Engineer: The target is large ribosomal subunit protein bL9 from Acidimicrobiia, with this sequence: MKVVLRDNVDELGKKGDVVEVADGYARNFLIPAGKAFKSSAGAERQAERMRRSRELRDAKELADAQEMASRLVSTPIHIAARAGEEGKLFGSVTTADIVRAVAEQANIMMERKALDSDGIKELGSHMVTAKVHPEVEFPITVEVIAAE

The starting minibinder is: SEAVERIRRRVLAKVEEAIEGVEDELQREQLEFLRDTIEEIEKLDLPEDIVLYAEIAILLAKEMLAKVKDEELREALREILEAARELLEEAERQ

The predicted pose of the binder on its target:
């Protein structure tokens, strides 16, 4: 039975794909779960529109991620923190601190989970890896300076 | 939570109203970033992330207040700040 996917289905296809599956699998699982519908000439035209729409959205997401990376790679982020002797911080610079600083200094909103850091514990220049898209991973330079 | 979402929508409405009233391109861009920050809260699962975004919204509003001289926009920013503080307080209760 040919079906049109309404949602991404692991190992089967993506939203809008026309795939051939066993009749029982379609009738007992995919269609009742709302993950697919029967193929027809009208259904296949709708599937093509859904696929094209998905492809455009995916391309935009990647382009937006690449633009963010381009801006942040060239923009050091400055964070003031209290330090003792030898440049060691009394606390740490967290991913929340970095997100806040990126928003303030670069007008870019990031999620904490996009940043790979266990906390910065020393003054100076640090590189924090950001992954904002599965295909976009880049360093953010965080300059930790002494606060009064 | 339903309380956080209700307050978020109120903050968003105030920001969108401020955007309609502003003529300066830079101020409009700053308000649009503030709007985007508030919109993104809807997608957040963890209360601590909601708190962080509310804190950022407060920070952005305060930064604008420090530089804006137009009294009408200043009043709009004070209203946004007040609503954003309520959002923060509610998020902290979660």
């Amino acid at each position: 039975m040919k079906v049109v996917l309404r949602d991404n289905v692991d190992e089967l296809g993506k939203k809008g794909d026309v795939v051939e599956v066993a009749d029982g699998y379609a009738r007992n699982f995919l269609i009742p779960a709302g993950k697919a519908f029967k193929s027809s000439a009208g259904a296949e035209r709708q599937a093509e529109r859904m696929r094209r729409s998905r492809e455009l959205r995916d391309a935009k997401e990647l382009a937006d991620a690449q633009e963010m990376a381009s801006r942040l790679v060239s923009t050091p982020i400055h964070i003031a923190a209290r330090a003792g002797e030898e440049g060691k911080l009394f606390g740490s610079v967290t991913t929340a601190d970095i997100v806040r600083a990126v928003a303030e200094q670069a007008n870019i909103m990031m999620e904490r989970k996009a940043l790979d850091s266990d906390g910065i514990k020393e003054l100076g220049s640090h590189m924090v890896t950001a992954k904002v898209h599965p295909e976009v991973e880049f360093p953010i330079t965080v300059e930790v300076i002494a606060a009064e | 939570s339903e309380a956080v979402e209700r307050i978020r929508r109120r903050v968003l409405a105030k920001v969108e109203e401020a955007i309609e009233g502003v003529e300066d391109e830079l101020q409009r861009e700053q308000l649009e970033f503030l709007r985007d920050t508030i919109e993104e809260i809807e997608k957040l699962d963890l209360p601590e992330d909601i708190v962080l975004y509310a804190e950022i919204a407060i920070l952005l509003a305060k930064e604008m207040l420090a530089k804006v001289k137009d009294e009408e926009l200043r009043e709009a920013l004070r209203e946004i700040l007040e609503a954003a503080r309520e959002l923060l307080e509610e998020a902290e209760r979660q």

Analyst: All structures and effects on binding here are computed predictions, not measurements.

Engineer: What does Tyr53Phe, in the binder's third helix, do?

Analyst: It is predicted to bind far more weakly. Tyr53 rests against target Met109 and hydrogen-bonds to the backbone of target Met110. Phenylalanine lacks the hydroxyl for that bond, but the candidate has no reliable placement, so the cause is uncertain. The start remains the working design.

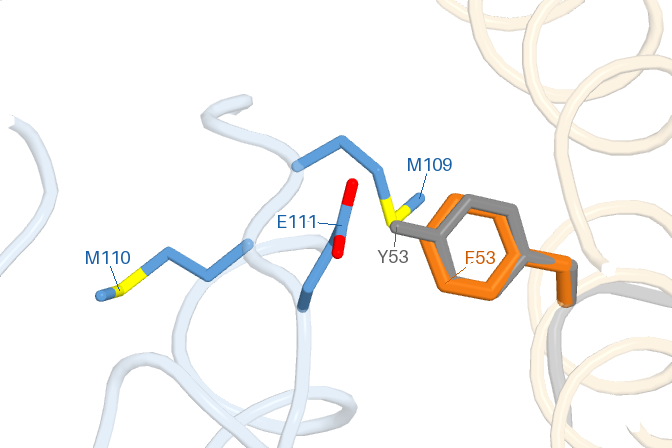
Tyr53Phe overlaid on the earlier pose, with the old side chain gray, the new one orange, and target Met109, Met110 and Glu111 blue. Throughout, dashed lines are the polar contacts of just the one model drawn; some don't hold up in repeat predictions, and the text doesn't count them.

Engineer: And Glu55Tyr, in the same helix?

Analyst: That candidate is predicted to bind more weakly and is set aside. Glu55 forms a salt bridge with target Arg100, which a neutral tyrosine cannot do. That may explain the loss, though the new complex is too uncertain to show where the ring goes.

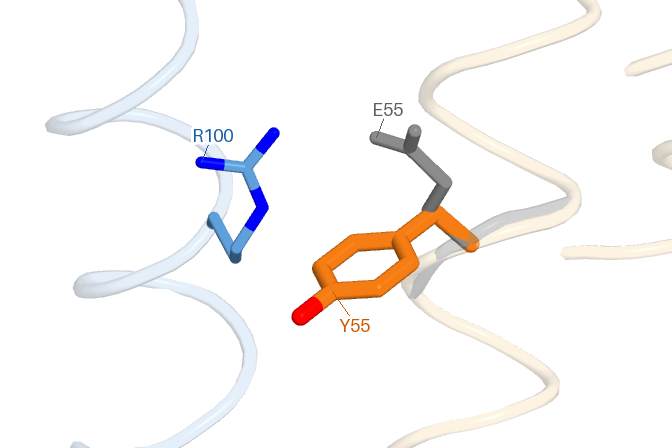
Glu55Tyr overlaid on the earlier pose, with target Arg100.

Engineer: What about Tyr53Arg?

Analyst: It is predicted to bind more tightly and becomes the working design. Arginine still lies against target Met109, plausibly through its long aliphatic stem, and binder Leu52 gains contact with target Arg100. The backbone hydrogen bond is gone, so its loss alone cannot explain the phenylalanine result.

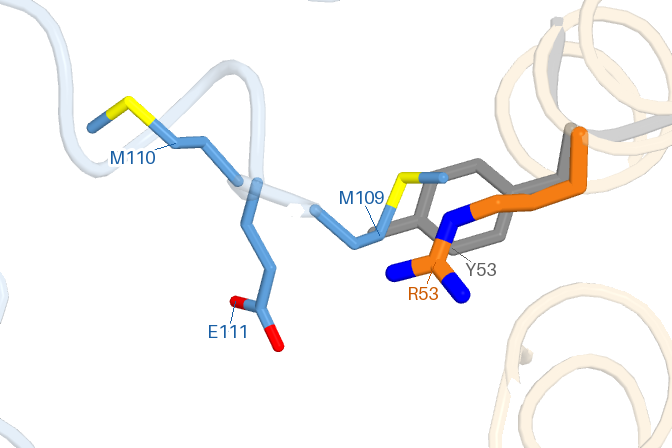
Tyr53Arg with target Met109, Met110 and Glu111.

Engineer: How does Glu40Lys, in the second helix, fare?

Analyst: It is predicted to bind far more weakly, so Glu40 stays. The glutamate only grazes target Met109, and the lysine finds no lasting partner. These contacts don't explain so large a drop.

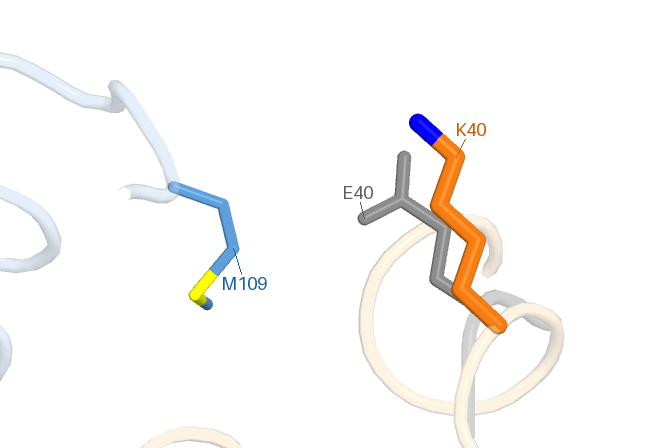
Glu40Lys with target Met109.

Engineer: What happens with Glu55Gln?

Analyst: This candidate is predicted to bind more weakly and is not kept. The salt bridge to target Arg100 becomes a hydrogen bond. Glutamine is about the size of glutamate but neutral, which suggests that the charge itself matters here.

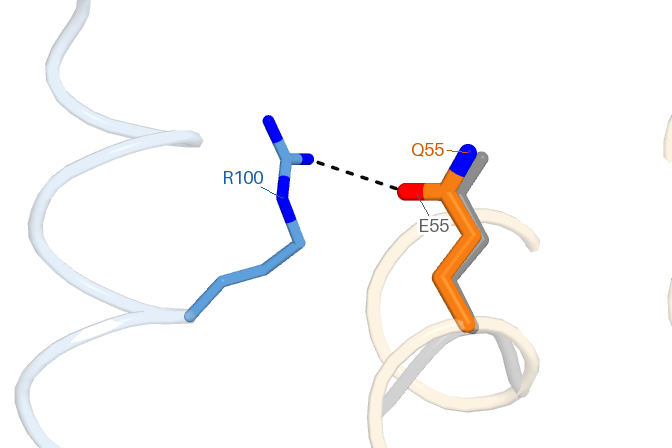
Glu55Gln with target Arg100.

Engineer: And Leu46Asp, in the loop between the second and third helices?

Analyst: With that substitution the binder is predicted to bind more tightly. Leucine hardly reaches target Arg112, whereas aspartate forms a salt bridge with it. Binder Glu48 and Asp49 already pair with that arginine, so the gain probably comes from surrounding its positive charge more fully. Asp46 joins Arg53 in the working design.

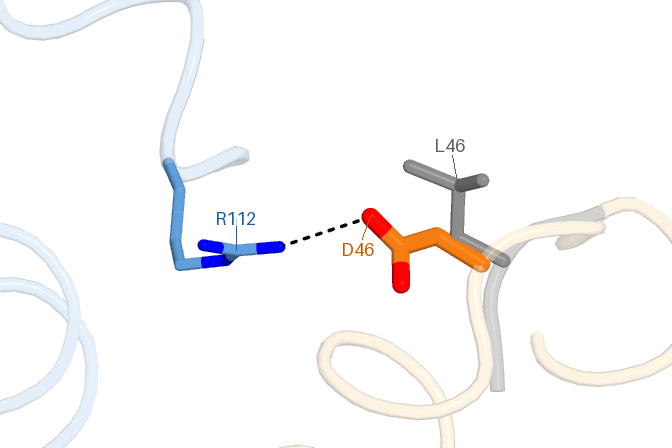
Leu46Asp with target Arg112.

Engineer: What if Glu40Lys, Arg53Phe and Arg85Glu come together?

Analyst: The combination is predicted to bind more tightly, and all three enter the working design. Lys40 now lies against target Met109 and Glu111, forming a salt bridge with the latter. Phe53 takes over the arginine's contact with Met109, a natural pairing of an aromatic ring with methionine, while binder Thr37 and Ile56 lose theirs. Position 85, in the fourth helix, has no lasting target contact before or after.

Lys40 and Phe53 each did badly as single substitutions, so their effects appear to depend on the surrounding sequence. This candidate alone cannot apportion the credit.

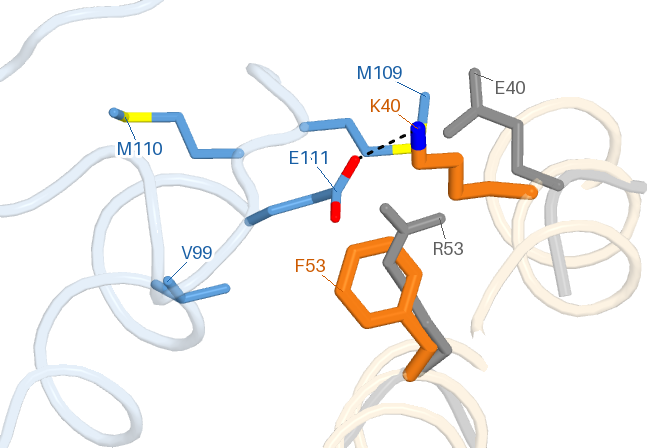
Arg53Phe and Glu40Lys with target Val99, Met109, Met110 and Glu111.

Engineer: How about Lys40Arg, with Leu44His in the loop and Leu59Lys in the third helix?

Analyst: That set is predicted to bind more weakly and is dropped. Arg40 keeps the contact with target Met109 and the salt bridge to target Glu111, but no longer packs against the glutamate. His44 trades leucine's packing on Glu111 for a hydrogen bond. Lys59 stays against target Glu104 and adds a salt bridge. Binder Thr37 and Ile56 also regain Met109, and binder Glu48 settles against target Arg112. The lost packing around Glu111 may outweigh these gains, but no substitution is isolated.

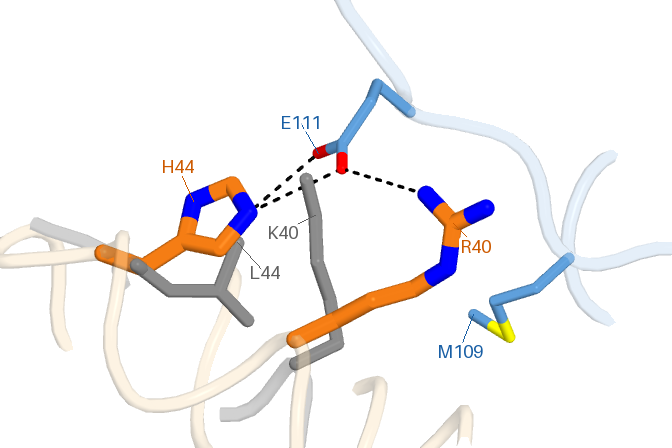
Lys40Arg and Leu44His with target Met109 and Glu111.

Engineer: What do Lys40Ile, Leu44Asn and Leu52Ile do together?

Analyst: The candidate is predicted to bind far more weakly, and the working design stands. No dependable complex emerges, so only the old contacts offer clues. Isoleucine cannot replace Lys40's salt bridge to target Glu111, and asparagine is more polar than the leucine lying against that residue. Leu52, in the third helix, nestles among target Ala96, Val99, Arg100 and Arg112, where a beta-branched side chain might fit poorly. Any of these could contribute.

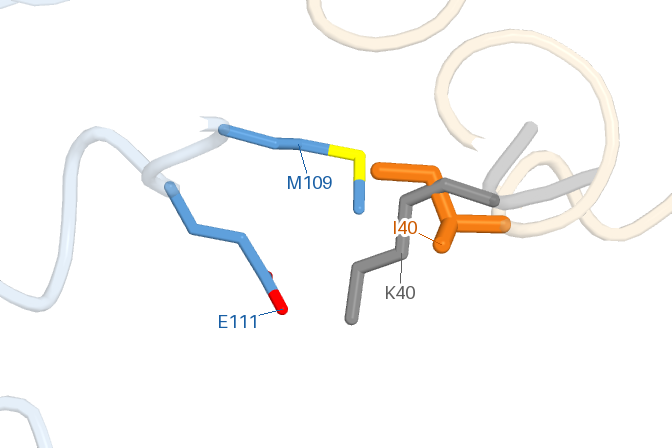
Lys40Ile overlaid on the earlier pose, with target Met109 and Glu111.

Engineer: And Lys40Gln, Asp49Pro and Leu59Ser?

Analyst: This one is also predicted to bind far more weakly and is discarded. The binder sits differently on the target. Position 40 leaves target Met109 and Glu111 for a hydrogen bond to the backbone of target Glu135. Position 49 exchanges its salt bridge with target Arg112 for contact with target Leu56 and Ala59, and position 59 loses target Glu104 without finding a stable replacement. Removing these charges and shortening the leucine may undo the original arrangement, and proline could disturb the third helix, but the effects can't be separated.

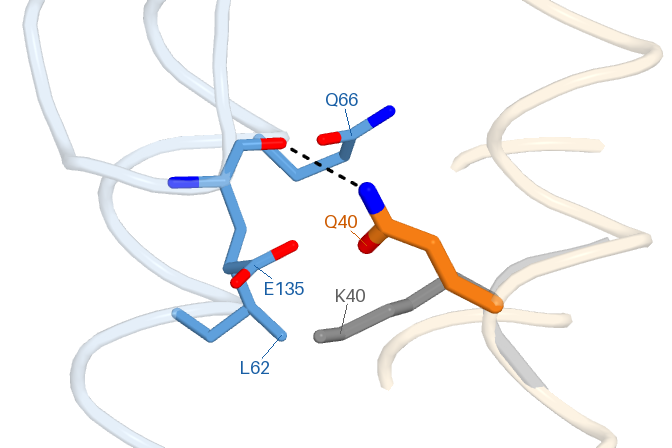
Lys40Gln with the old binder overlaid on the new pose, showing target Leu62, Gln66 and Glu135.

Engineer: What does Asp36Phe, in the second helix, do?

Analyst: It is predicted to bind about as tightly and is not carried forward. Aspartate only brushes target Met109, while phenylalanine packs against it, and binder Thr37 and Ile56 regain it too. However, binder Lys40 loses its contacts with Met109 and target Glu111, including the salt bridge. The gains and losses may cancel.

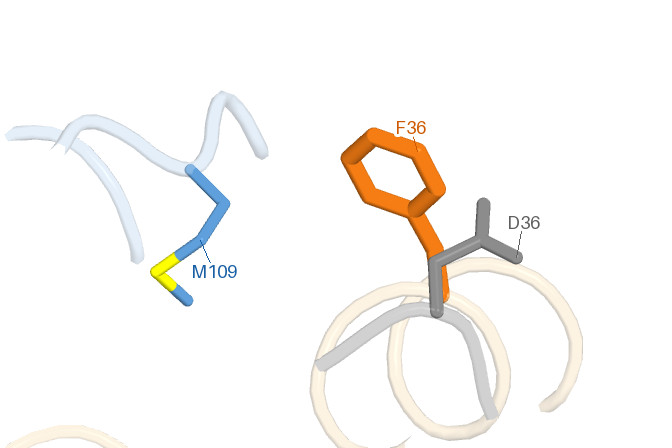
Asp36Phe with target Met109.

Engineer: How do Phe33Tyr, Asp46Trp and Asp49Trp fare as a group?

Analyst: The resulting binder is predicted to bind far more weakly, so none is kept. Phe33, in the second helix, lies against target Ala103, Asn107, Ile108 and Met109, and both aspartates form salt bridges with target Arg112. Bulky, neutral tryptophans cannot make those bridges, and tyrosine brings a hydroxyl to a mostly nonpolar patch. Either could hurt, but there is no trustworthy placement to judge from.

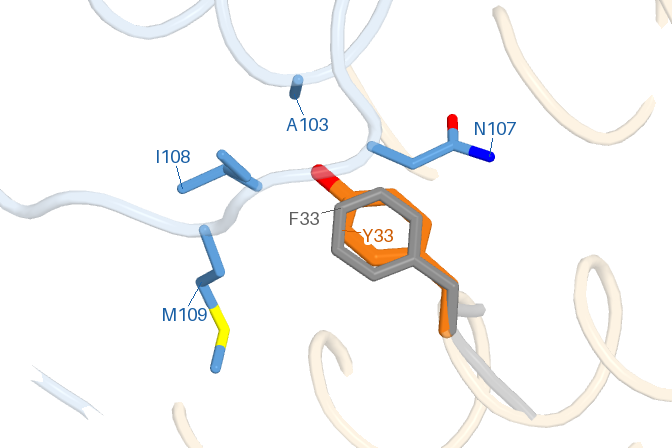
Phe33Tyr overlaid on the earlier pose, with target Ala103, Asn107, Ile108 and Met109.

Engineer: What about Glu55Thr?

Analyst: It is predicted to bind more weakly, and Glu55 stays. The short, neutral threonine scarcely reaches target Arg100, so the salt bridge goes, and binder Leu52 also loses contact with that arginine. Together with tyrosine and glutamine, this points to a preference for negative charge at position 55.

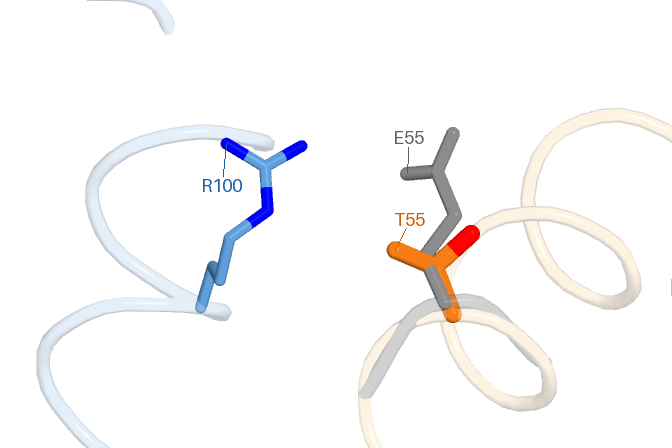
Glu55Thr with target Arg100.

Engineer: And Lys40Glu?

Analyst: That candidate is predicted to bind far more weakly, so Lys40 is retained. Lysine's packing on target Met109 and Glu111 and its salt bridge give way to a negative charge beside Glu111, which probably repels it. Binder Leu52 loses target Arg100, although binder Thr37 and Ile56 regain Met109.

This isolates position 40 and reverses the earlier preference for glutamate. Lysine seems to help only when the rest of the binder brings it within reach of Glu111.

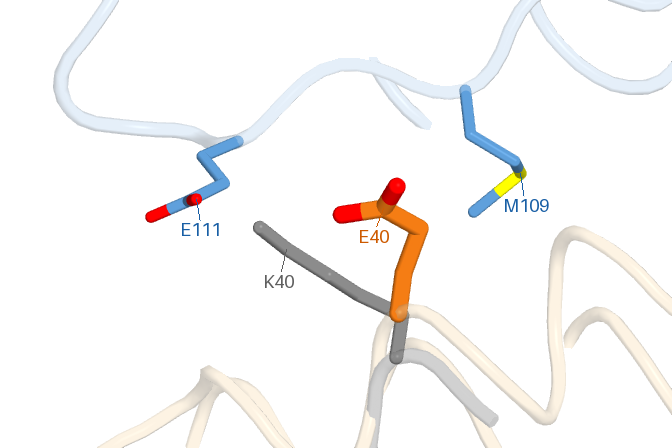
Lys40Glu with target Met109 and Glu111.

Engineer: What happens with Leu44Phe?

Analyst: Predicted binding is essentially unchanged, and the working design keeps Leu44. Both side chains rest against target Glu111 from the loop, so the larger ring appears to add nothing that leucine doesn't supply.

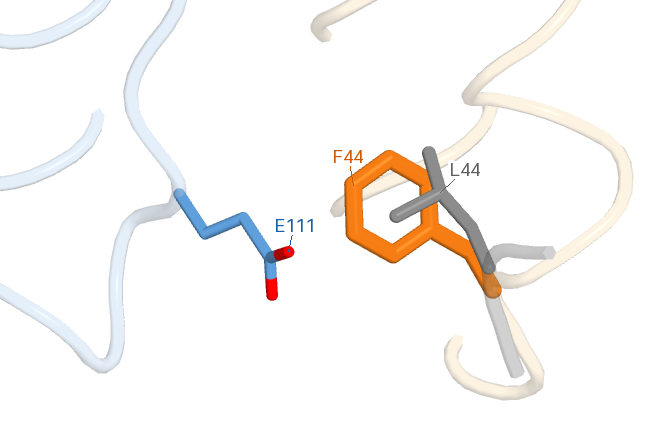
Leu44Phe with target Glu111.

Engineer: Which design comes out best overall?

Analyst: The working design, which differs from the start by Glu40Lys, Leu46Asp, Tyr53Phe and Arg85Glu. It is predicted to bind far more tightly than the start, with a confidently modelled interface. Its sequence is: SEAVERIRRRVLAKVEEAIEGVEDELQREQLEFLRDTIEKIEKLDDPEDIVLFAEIAILLAKEMLAKVKDEELREALREILEAAEELLEEAERQ

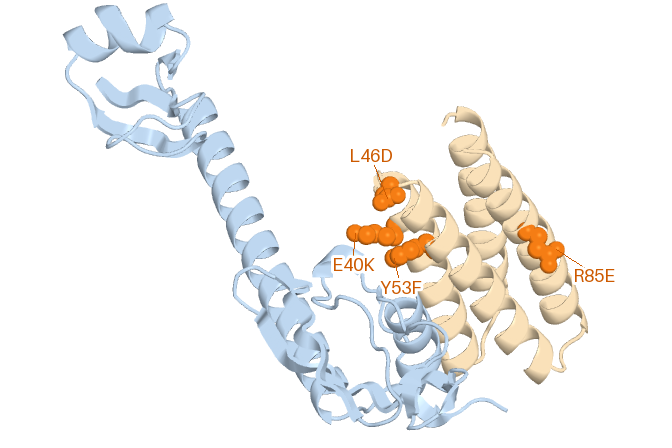
The whole final complex, with the target pale blue, the binder pale orange, and side chains that differ from the start as orange spheres.

Engineer: So what does this target want from a binder?

Analyst: The predictions favor a nonpolar centre flanked by complementary charges. Binder Phe33, Leu52, Phe53 and Ile56 cover the target patch formed by Ala96, Val99, Ala103, Ile108 and Met109. Position 53 needs no hydrogen bond, and can meet Met109 with arginine or, in a suitable background, phenylalanine. Binder Leu59 rests on target Glu104, and either leucine or phenylalanine at position 44 suits target Glu111.

Around that centre, they favor glutamate at binder position 55 for target Arg100, acidic side chains at 46, 48 and 49 for target Arg112, and lysine at 40 where it can reach target Glu111. Single substitutions support the charges at 40, 46 and 55, while the case for 48 and 49 is less direct.

They argue against neutralizing position 55 or placing an acid next to target Glu111 and, less certainly, against putting tryptophan or proline in the acidic cluster. Extra contacts alone do not ensure tighter predicted binding, and a substitution's value can reverse when other positions change.